Designing a helical minibinder against a Snapin-like protein

The chemical problem at this site was how to cover a long helical surface on which hydrophobic side chains lie among charged and polar ones. A binder has to bury the former without stranding the latter away from water or a partner. The target was SNARE-associated protein Snapin-like isoform X1 from Gordionus sp. m RMFG-2023, and the binder had 85 residues in three helices. All structures and binding effects described here were computed, so however plausible, they remain unmeasured predictions.

Target sequence: METHEATTDSSLSNSGLTDTSTKEGLEDDLAKGLFLFLQPPLKDIYMQMEEIKNSQNDFTCQLDKIDLEIEKIKINCDDIPELTIYIQKMLDSKKRITNIRTVLNSTYTRLHNLHQNIMKEATKKKAILEP

Starting binder: GRRADEFYDLDEVLDAFPEDEMKDIEILLDIFYGWAQALVDKAEKDGKPNSSEAKQAKHLLEILEVAMPLVHKQNRLNEKIKRRA

Co-folded model of the target and the binder:
């Protein structure tokens, strides 16, 4: 009976929330786990970076809505001087804020690589000491 | 070795959080808020509170009222990270 498999397909819609970085999502999970395990100061920083990313997503969503709504008002208003300059400044700021996401992802990758090197050295020392 | 490179990465994140950009956005949202409020006030003064322009301006005000607290939340988060460096 083929209709019963629908429950597994609802998991796919949740994974669609991470479609932009399936590989990066996996790396983020590894980095998160390793940092939370390693040291409390790194854990705090990692948690704050996640909070910032979520806040940026919420915020940029509202900026997009503002852009669209002002565009609608422009159709109905005869006199919209100088709003083009303000809208352009807002979009430039959104772009710079969005670039922070790129920096955050780069930082996660660098910390992940550093942590992997630490784990390699720990594994080497464990193998030397115990066999 | 000396593997404290995670502090370099944090410094790059802190440098990427533009305090000035958030202040600029705050000013821009204030400008948009004042402009939208003026449109609503004018429509009410003209006896046209249900005009297309008035409804769109009221909708923009609702969006701005959601956006302003998010700007302040982002500023608080940015300052938290700066103090840890």

All mutations were in the binder. Each variant was compared with the parent sequence, meaning the best design up to that point.

Val71Phe/Arg84Leu was disfavored by the calculation. In the parent, both on helix 3, Val71 lay against target Phe59 and Arg84 formed a salt bridge with target Asp44. The variant could not be placed reliably on the target. Crowding by the larger ring or loss of the charge pair may have contributed, but the two were not separated.

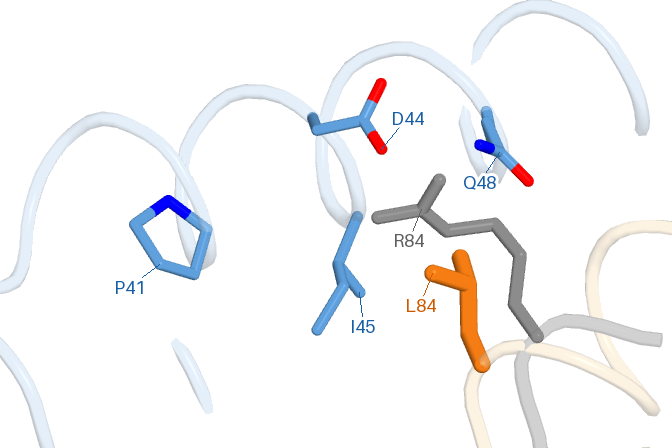
Arg84Leu near target Asp44, Ile45 and Gln48, with the old side chain in gray, the new one in orange and target residues in blue. In every panel, a dashed line is a polar contact in that particular model; the text counts only contacts that most of the models share.

Asp9Glu came out ahead in the prediction and was carried forward. On helix 1, Asp9 had made a salt bridge with target Arg110, whereas the longer glutamate only grazed it in this model. Binder Pro18 gained contact with target Ile97, and binder Glu21 lost its hydrogen bond to target Ser93. These changes did not readily explain the improvement.

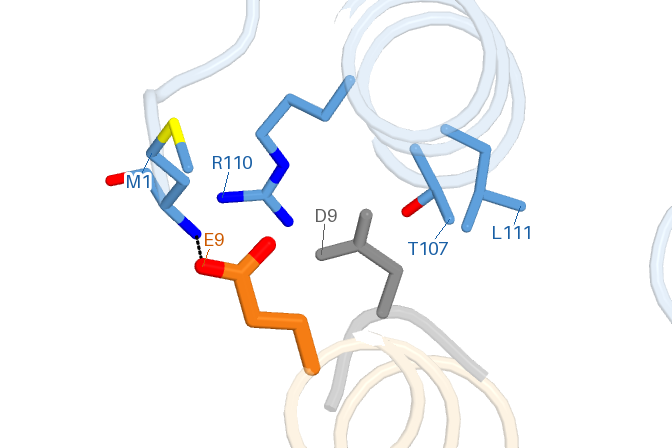
Asp9Glu with target Thr107, Arg110 and Leu111.

Gln74Asn/Leu77Asn scored far below the parent sequence. On helix 3, Gln74 had hydrogen-bonded to target Ser55 and the backbone of target Gln56, while Leu77 rested against target Glu51 and Ile52. No dependable binding mode emerged, leaving open whether the shorter amide or the missing leucine mattered more.

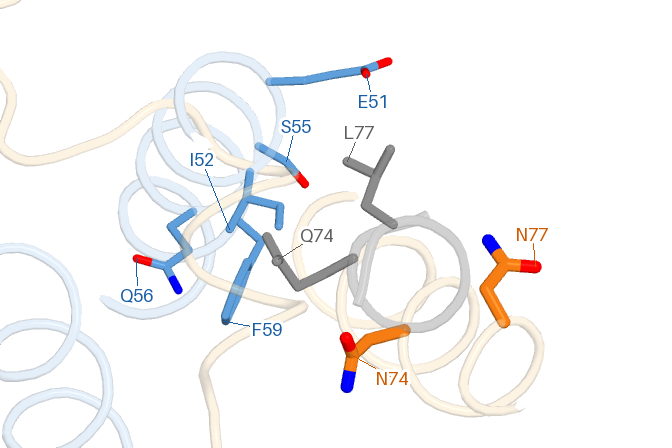
Gln74Asn/Leu77Asn laid onto the earlier design's pose, with target Glu51, Ile52, Ser55, Gln56 and Phe59.

Ile81Leu/Arg84Leu was predicted to be beneficial and became the parent sequence. Near the end of helix 3, Ile81 had touched target Ile52, and leucine also reached Gln48 and Met49. Leu84 gave up the salt bridge but stayed against target Asp44 and Gln48 and added Ile45. Together the leucines probably covered this partly hydrophobic stretch better. Since Arg84Leu was tolerated here, suspicion for the earlier loss shifted toward Val71Phe.

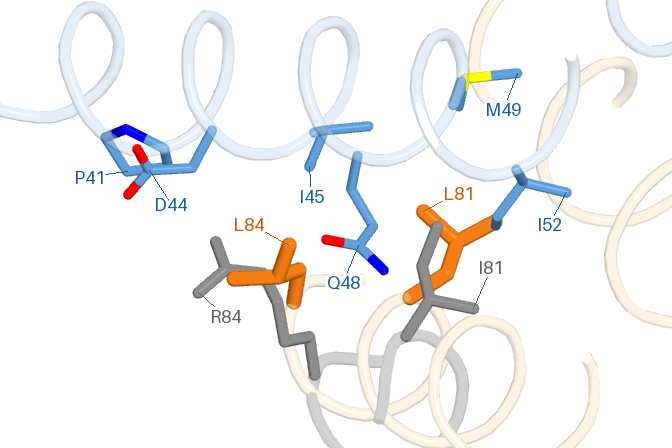
Ile81Leu/Arg84Leu with target Asp44, Ile45, Gln48, Met49 and Ile52.

Phe7Ala/Leu10Glu came out behind. On helix 1, neither phenylalanine nor alanine at position 7 made lasting contact with the target. Leu10 had brushed target Ile45 and Thr107, and glutamate lost even that. A charge may have suited this edge poorly, or removing two hydrophobic side chains may have loosened the binder's own fold.

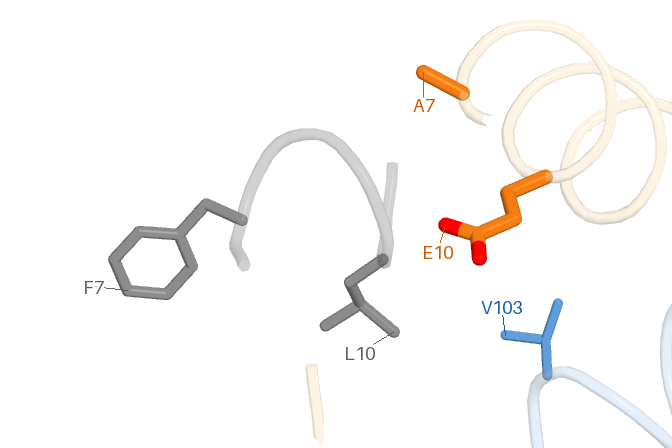
Phe7Ala/Leu10Glu near target Val103, with the old binder laid onto the new pose.

The calculation strongly disfavored Leu39Val/Val71Thr. Shortening Leu39 on helix 2 removed a marginal contact with target Ile73. Thr71 still met target Phe59, but brought a hydroxyl to a nonpolar contact. Binder Phe32 and Trp35 also lost target Ile66 and Ile70, respectively, which suggested a poorer seating of helix 2 without identifying the mutation responsible.

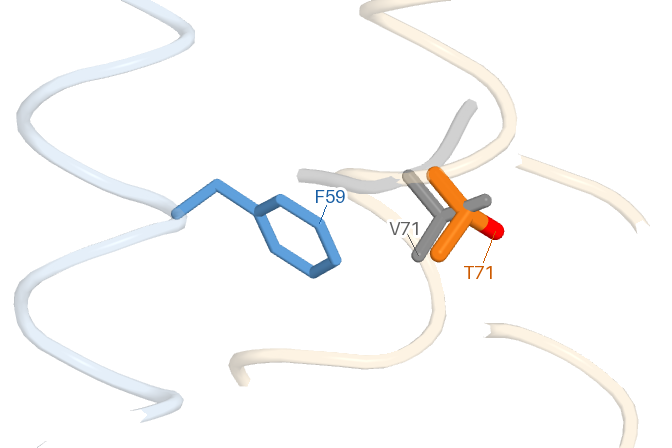
Val71Thr beside target Phe59.

Leu10Glu/Leu77Asn fell far behind in the prediction and yielded no trustworthy complex. Leu10 had made only light contacts, while Leu77 had covered target Glu51 and Ile52 and hydrogen-bonded through the backbone to target Gln48. Both mutations replaced leucine with a polar residue, and each had already appeared in a disfavored pair.

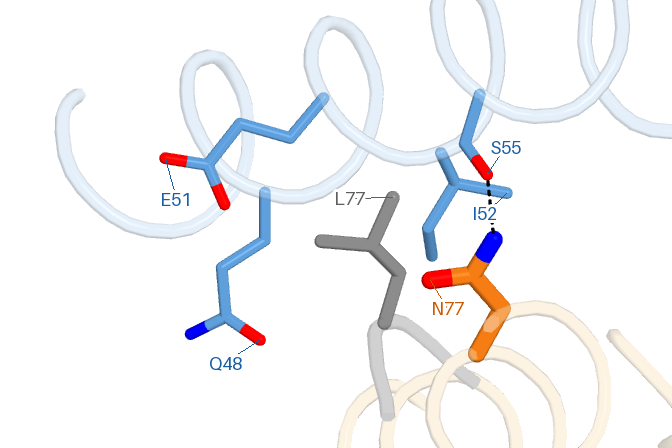
Leu77Asn with target Gln48, Glu51, Ile52 and Ser55.

Val66Ile/Leu77Asn also scored far below the parent. On helix 3, Ile66 kept the valine's contact with target Gln62. Asn77 stayed against target Ile52 and found a hydrogen bond to Ser55, but lost Glu51 and the backbone bond to Gln48. Binder Lys80 and Leu81 also lost target Gln48, suggesting that the helix end had shifted.

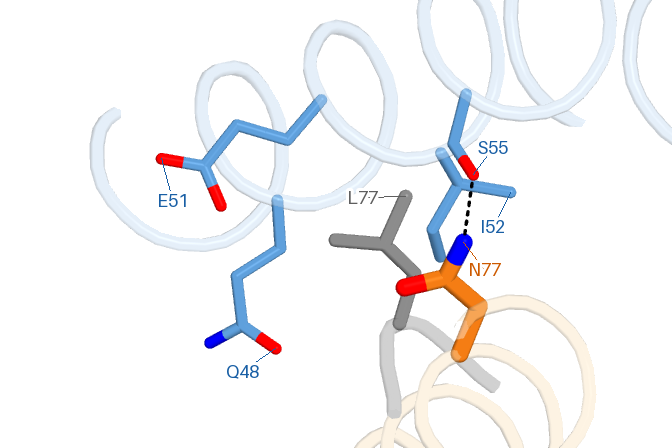
Leu77Asn, from the variant with Val66Ile, among target Gln48, Glu51, Ile52 and Ser55.

Leu77Asn alone was predicted to be strongly deleterious. Again the asparagine traded contacts with target Gln48 and Glu51 for a hydrogen bond to Ser55. That bond probably could not repay the loss of a nonpolar cover over target Ile52, and asparagine is also a much poorer helix former than leucine. This mutation could by itself account for the large losses in the pairs that contained it.

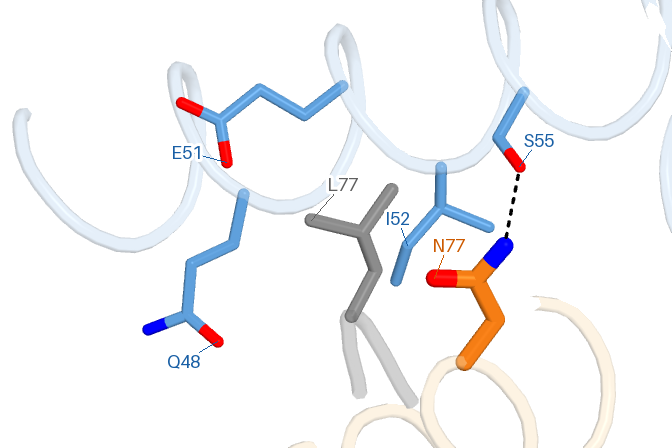
The single mutation Leu77Asn with target Gln48, Glu51, Ile52 and Ser55.

Gln74Asp was heavily disfavored. Glutamine had nestled against target Ser55 and Gln56, with a hydrogen bond to the serine. Aspartate hydrogen-bonded to both but fitted less closely, and binder Phe17, Leu29 and Phe32 each lost a hydrophobic contact. A likely cost was partly burying a carboxylate in a stretch that included the target's acidic Glu51 and Asp58.

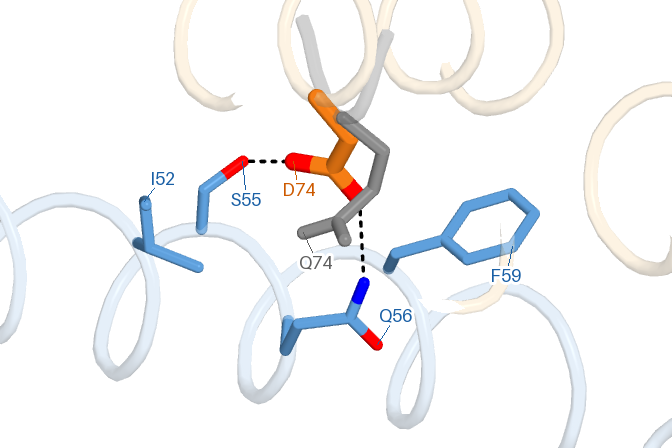
Gln74Asp with target Ile52, Ser55, Gln56 and Phe59.

Leu60Gln/Leu70Arg came out far behind, with no reliably modelled complex. On helix 3, Leu60 had lain against target Ile66, Glu69 and Ile73, and Leu70 against target Asp58 and Phe59. Polar replacements presumably served those isoleucines and the aromatic ring poorly, even with an acid near position 70. Their separate costs remained unknown.

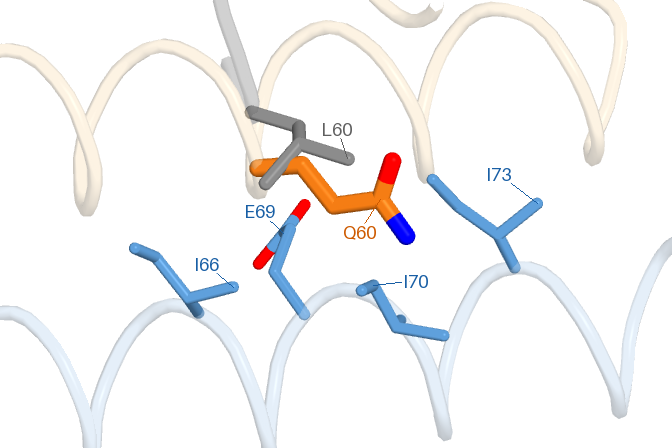
Leu60Gln laid onto the earlier design's pose, with target Ile66, Glu69, Ile70 and Ile73.

Glu21Thr/Gln74Asn scored above the parent sequence and replaced it. On helix 2, Glu21 had hydrogen-bonded to target Ser93. Threonine instead lay against target Arg96 and Ile97, while binder Asp24 gained a salt bridge to that arginine. Asn74 kept the hydrogen bond to target Ser55 and touched Phe59. Neither mutation could be credited alone, but tolerance of asparagine suggested that charge, more than length, had hurt Asp74.

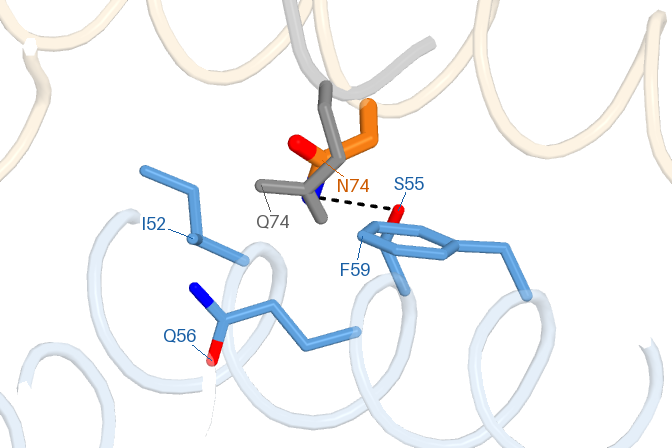
Gln74Asn with target Ile52, Ser55, Gln56 and Phe59.

Ile63Asn was predicted to be about neutral and was not kept. On helix 3, isoleucine had contacted target Gln62, Lys65 and Ile66, whereas Asn63 made only a backbone hydrogen bond to Gln62. This fairly polar patch may have depended little on hydrophobic cover, and new contacts from binder Ile25 and Leu29 to target Met90 may have offset the loss.

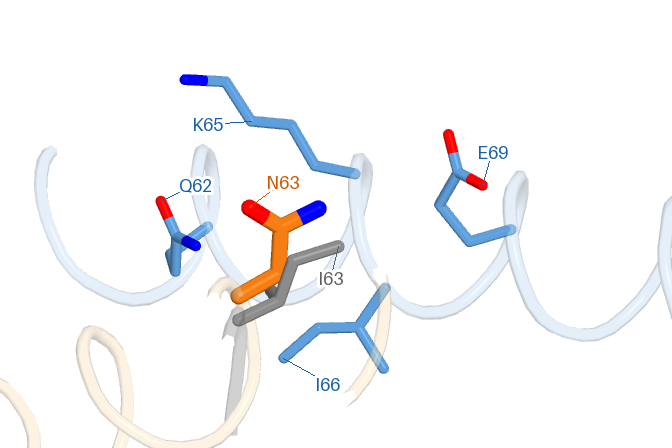
Ile63Asn with target Gln62, Lys65, Ile66 and Glu69.

Leu29Met/Leu39Trp scored below the parent. Both helix 2 leucines had been only lightly engaged. Met29 made firmer contact with target Leu63, and Trp39 reached the target's loop residue Cys77, but binder Ile25 lost target Phe59. The new side chains may have disturbed the existing fit, though the contacts gave no clear cause.

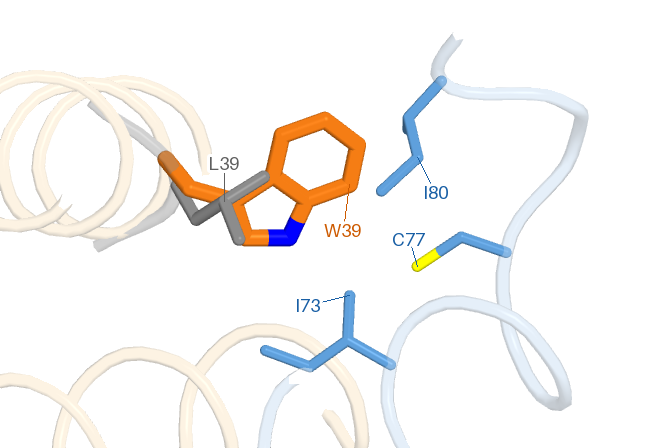
Leu39Trp with target Ile73, Cys77 and Ile80.

Glu6Met/Lys73Asp was predicted to be highly deleterious. On helix 1, Met6 kept the contact with target Leu114 and added Leu111. On helix 3, Lys73 had skimmed target Ser55, and aspartate made no stable contact. These modest changes did not explain so large a loss, although reversing a charge near the target's acidic residues could have contributed.

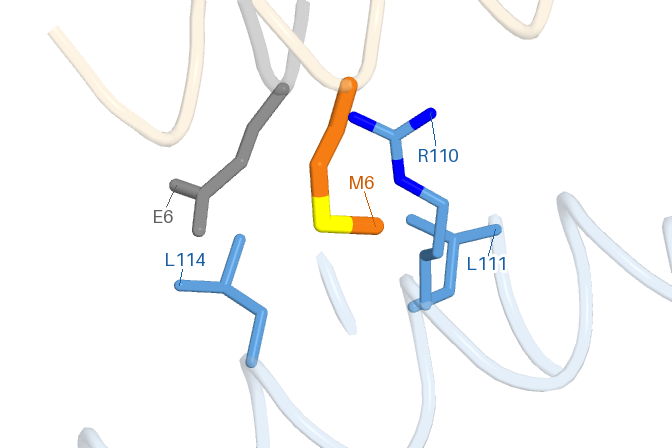
Glu6Met with target Arg110, Leu111 and Leu114.

Leu28Met/Gln56His finished far behind in the prediction. On helix 2, Leu28 had sat against target Tyr86, Lys89 and Met90, but methionine only brushed target Leu63 and Ser93. On helix 3, His56 exchanged the glutamine's hydrogen bond to target Asn76 for one to Glu69. Binder Thr21 and Ile25 also lost target Ile97, suggesting that helix 2 had slipped, though either mutation could have been responsible.

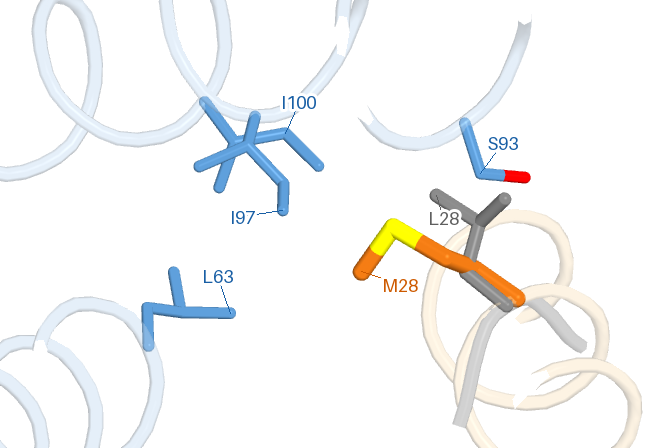
Leu28Met with target Leu63, Ser93, Ile97 and Ile100, the old binder laid onto the new pose.

The best design overall carried Asp9Glu/Glu21Thr/Gln74Asn/Ile81Leu/Arg84Leu. It scored far above the start and had a confidently predicted interface, in which Glu9 did form a salt bridge with target Arg110.

Final binder: GRRADEFYELDEVLDAFPEDTMKDIEILLDIFYGWAQALVDKAEKDGKPNSSEAKQAKHLLEILEVAMPLVHKNNRLNEKLKRLA

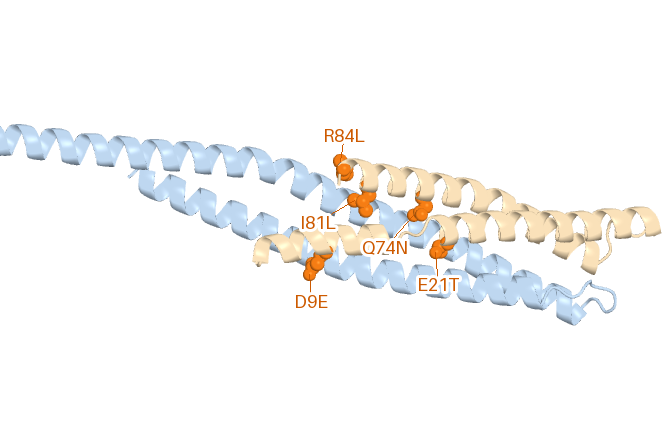
The whole final complex, with the target in pale blue, the binder in pale orange and side chains that differ from the start as orange spheres.

Overall, the predictions favored a long hydrophobic face with a few well-placed polar partners. Binder Ile25, Leu28, Phe32 and Trp35 covered the target's nonpolar surface from Phe59 through Ile97, supported by binder Leu60, Leu70 and Val71 on helix 3. The clearest preference was for leucine at binder position 77, over target Ile52, and leucines at 81 and 84 together extended that cover toward target Ile45. Binder position 74 suited a neutral amide facing target Ser55, and threonine at 21 was favored alongside Asn74. Acids at binder positions 9 and 24 paired with target Arg110 and Arg96, while position 63 tolerated a polar residue.

The calculations argued against asparagine at binder position 77 and a negative charge at 74. Evidence from paired mutations also discouraged polar replacements at 10, 60, 70 and 71, and added bulk at 39 or 71. An extra hydrogen bond or contact was a poor guide to predicted binding when it came at the expense of the existing hydrophobic fit.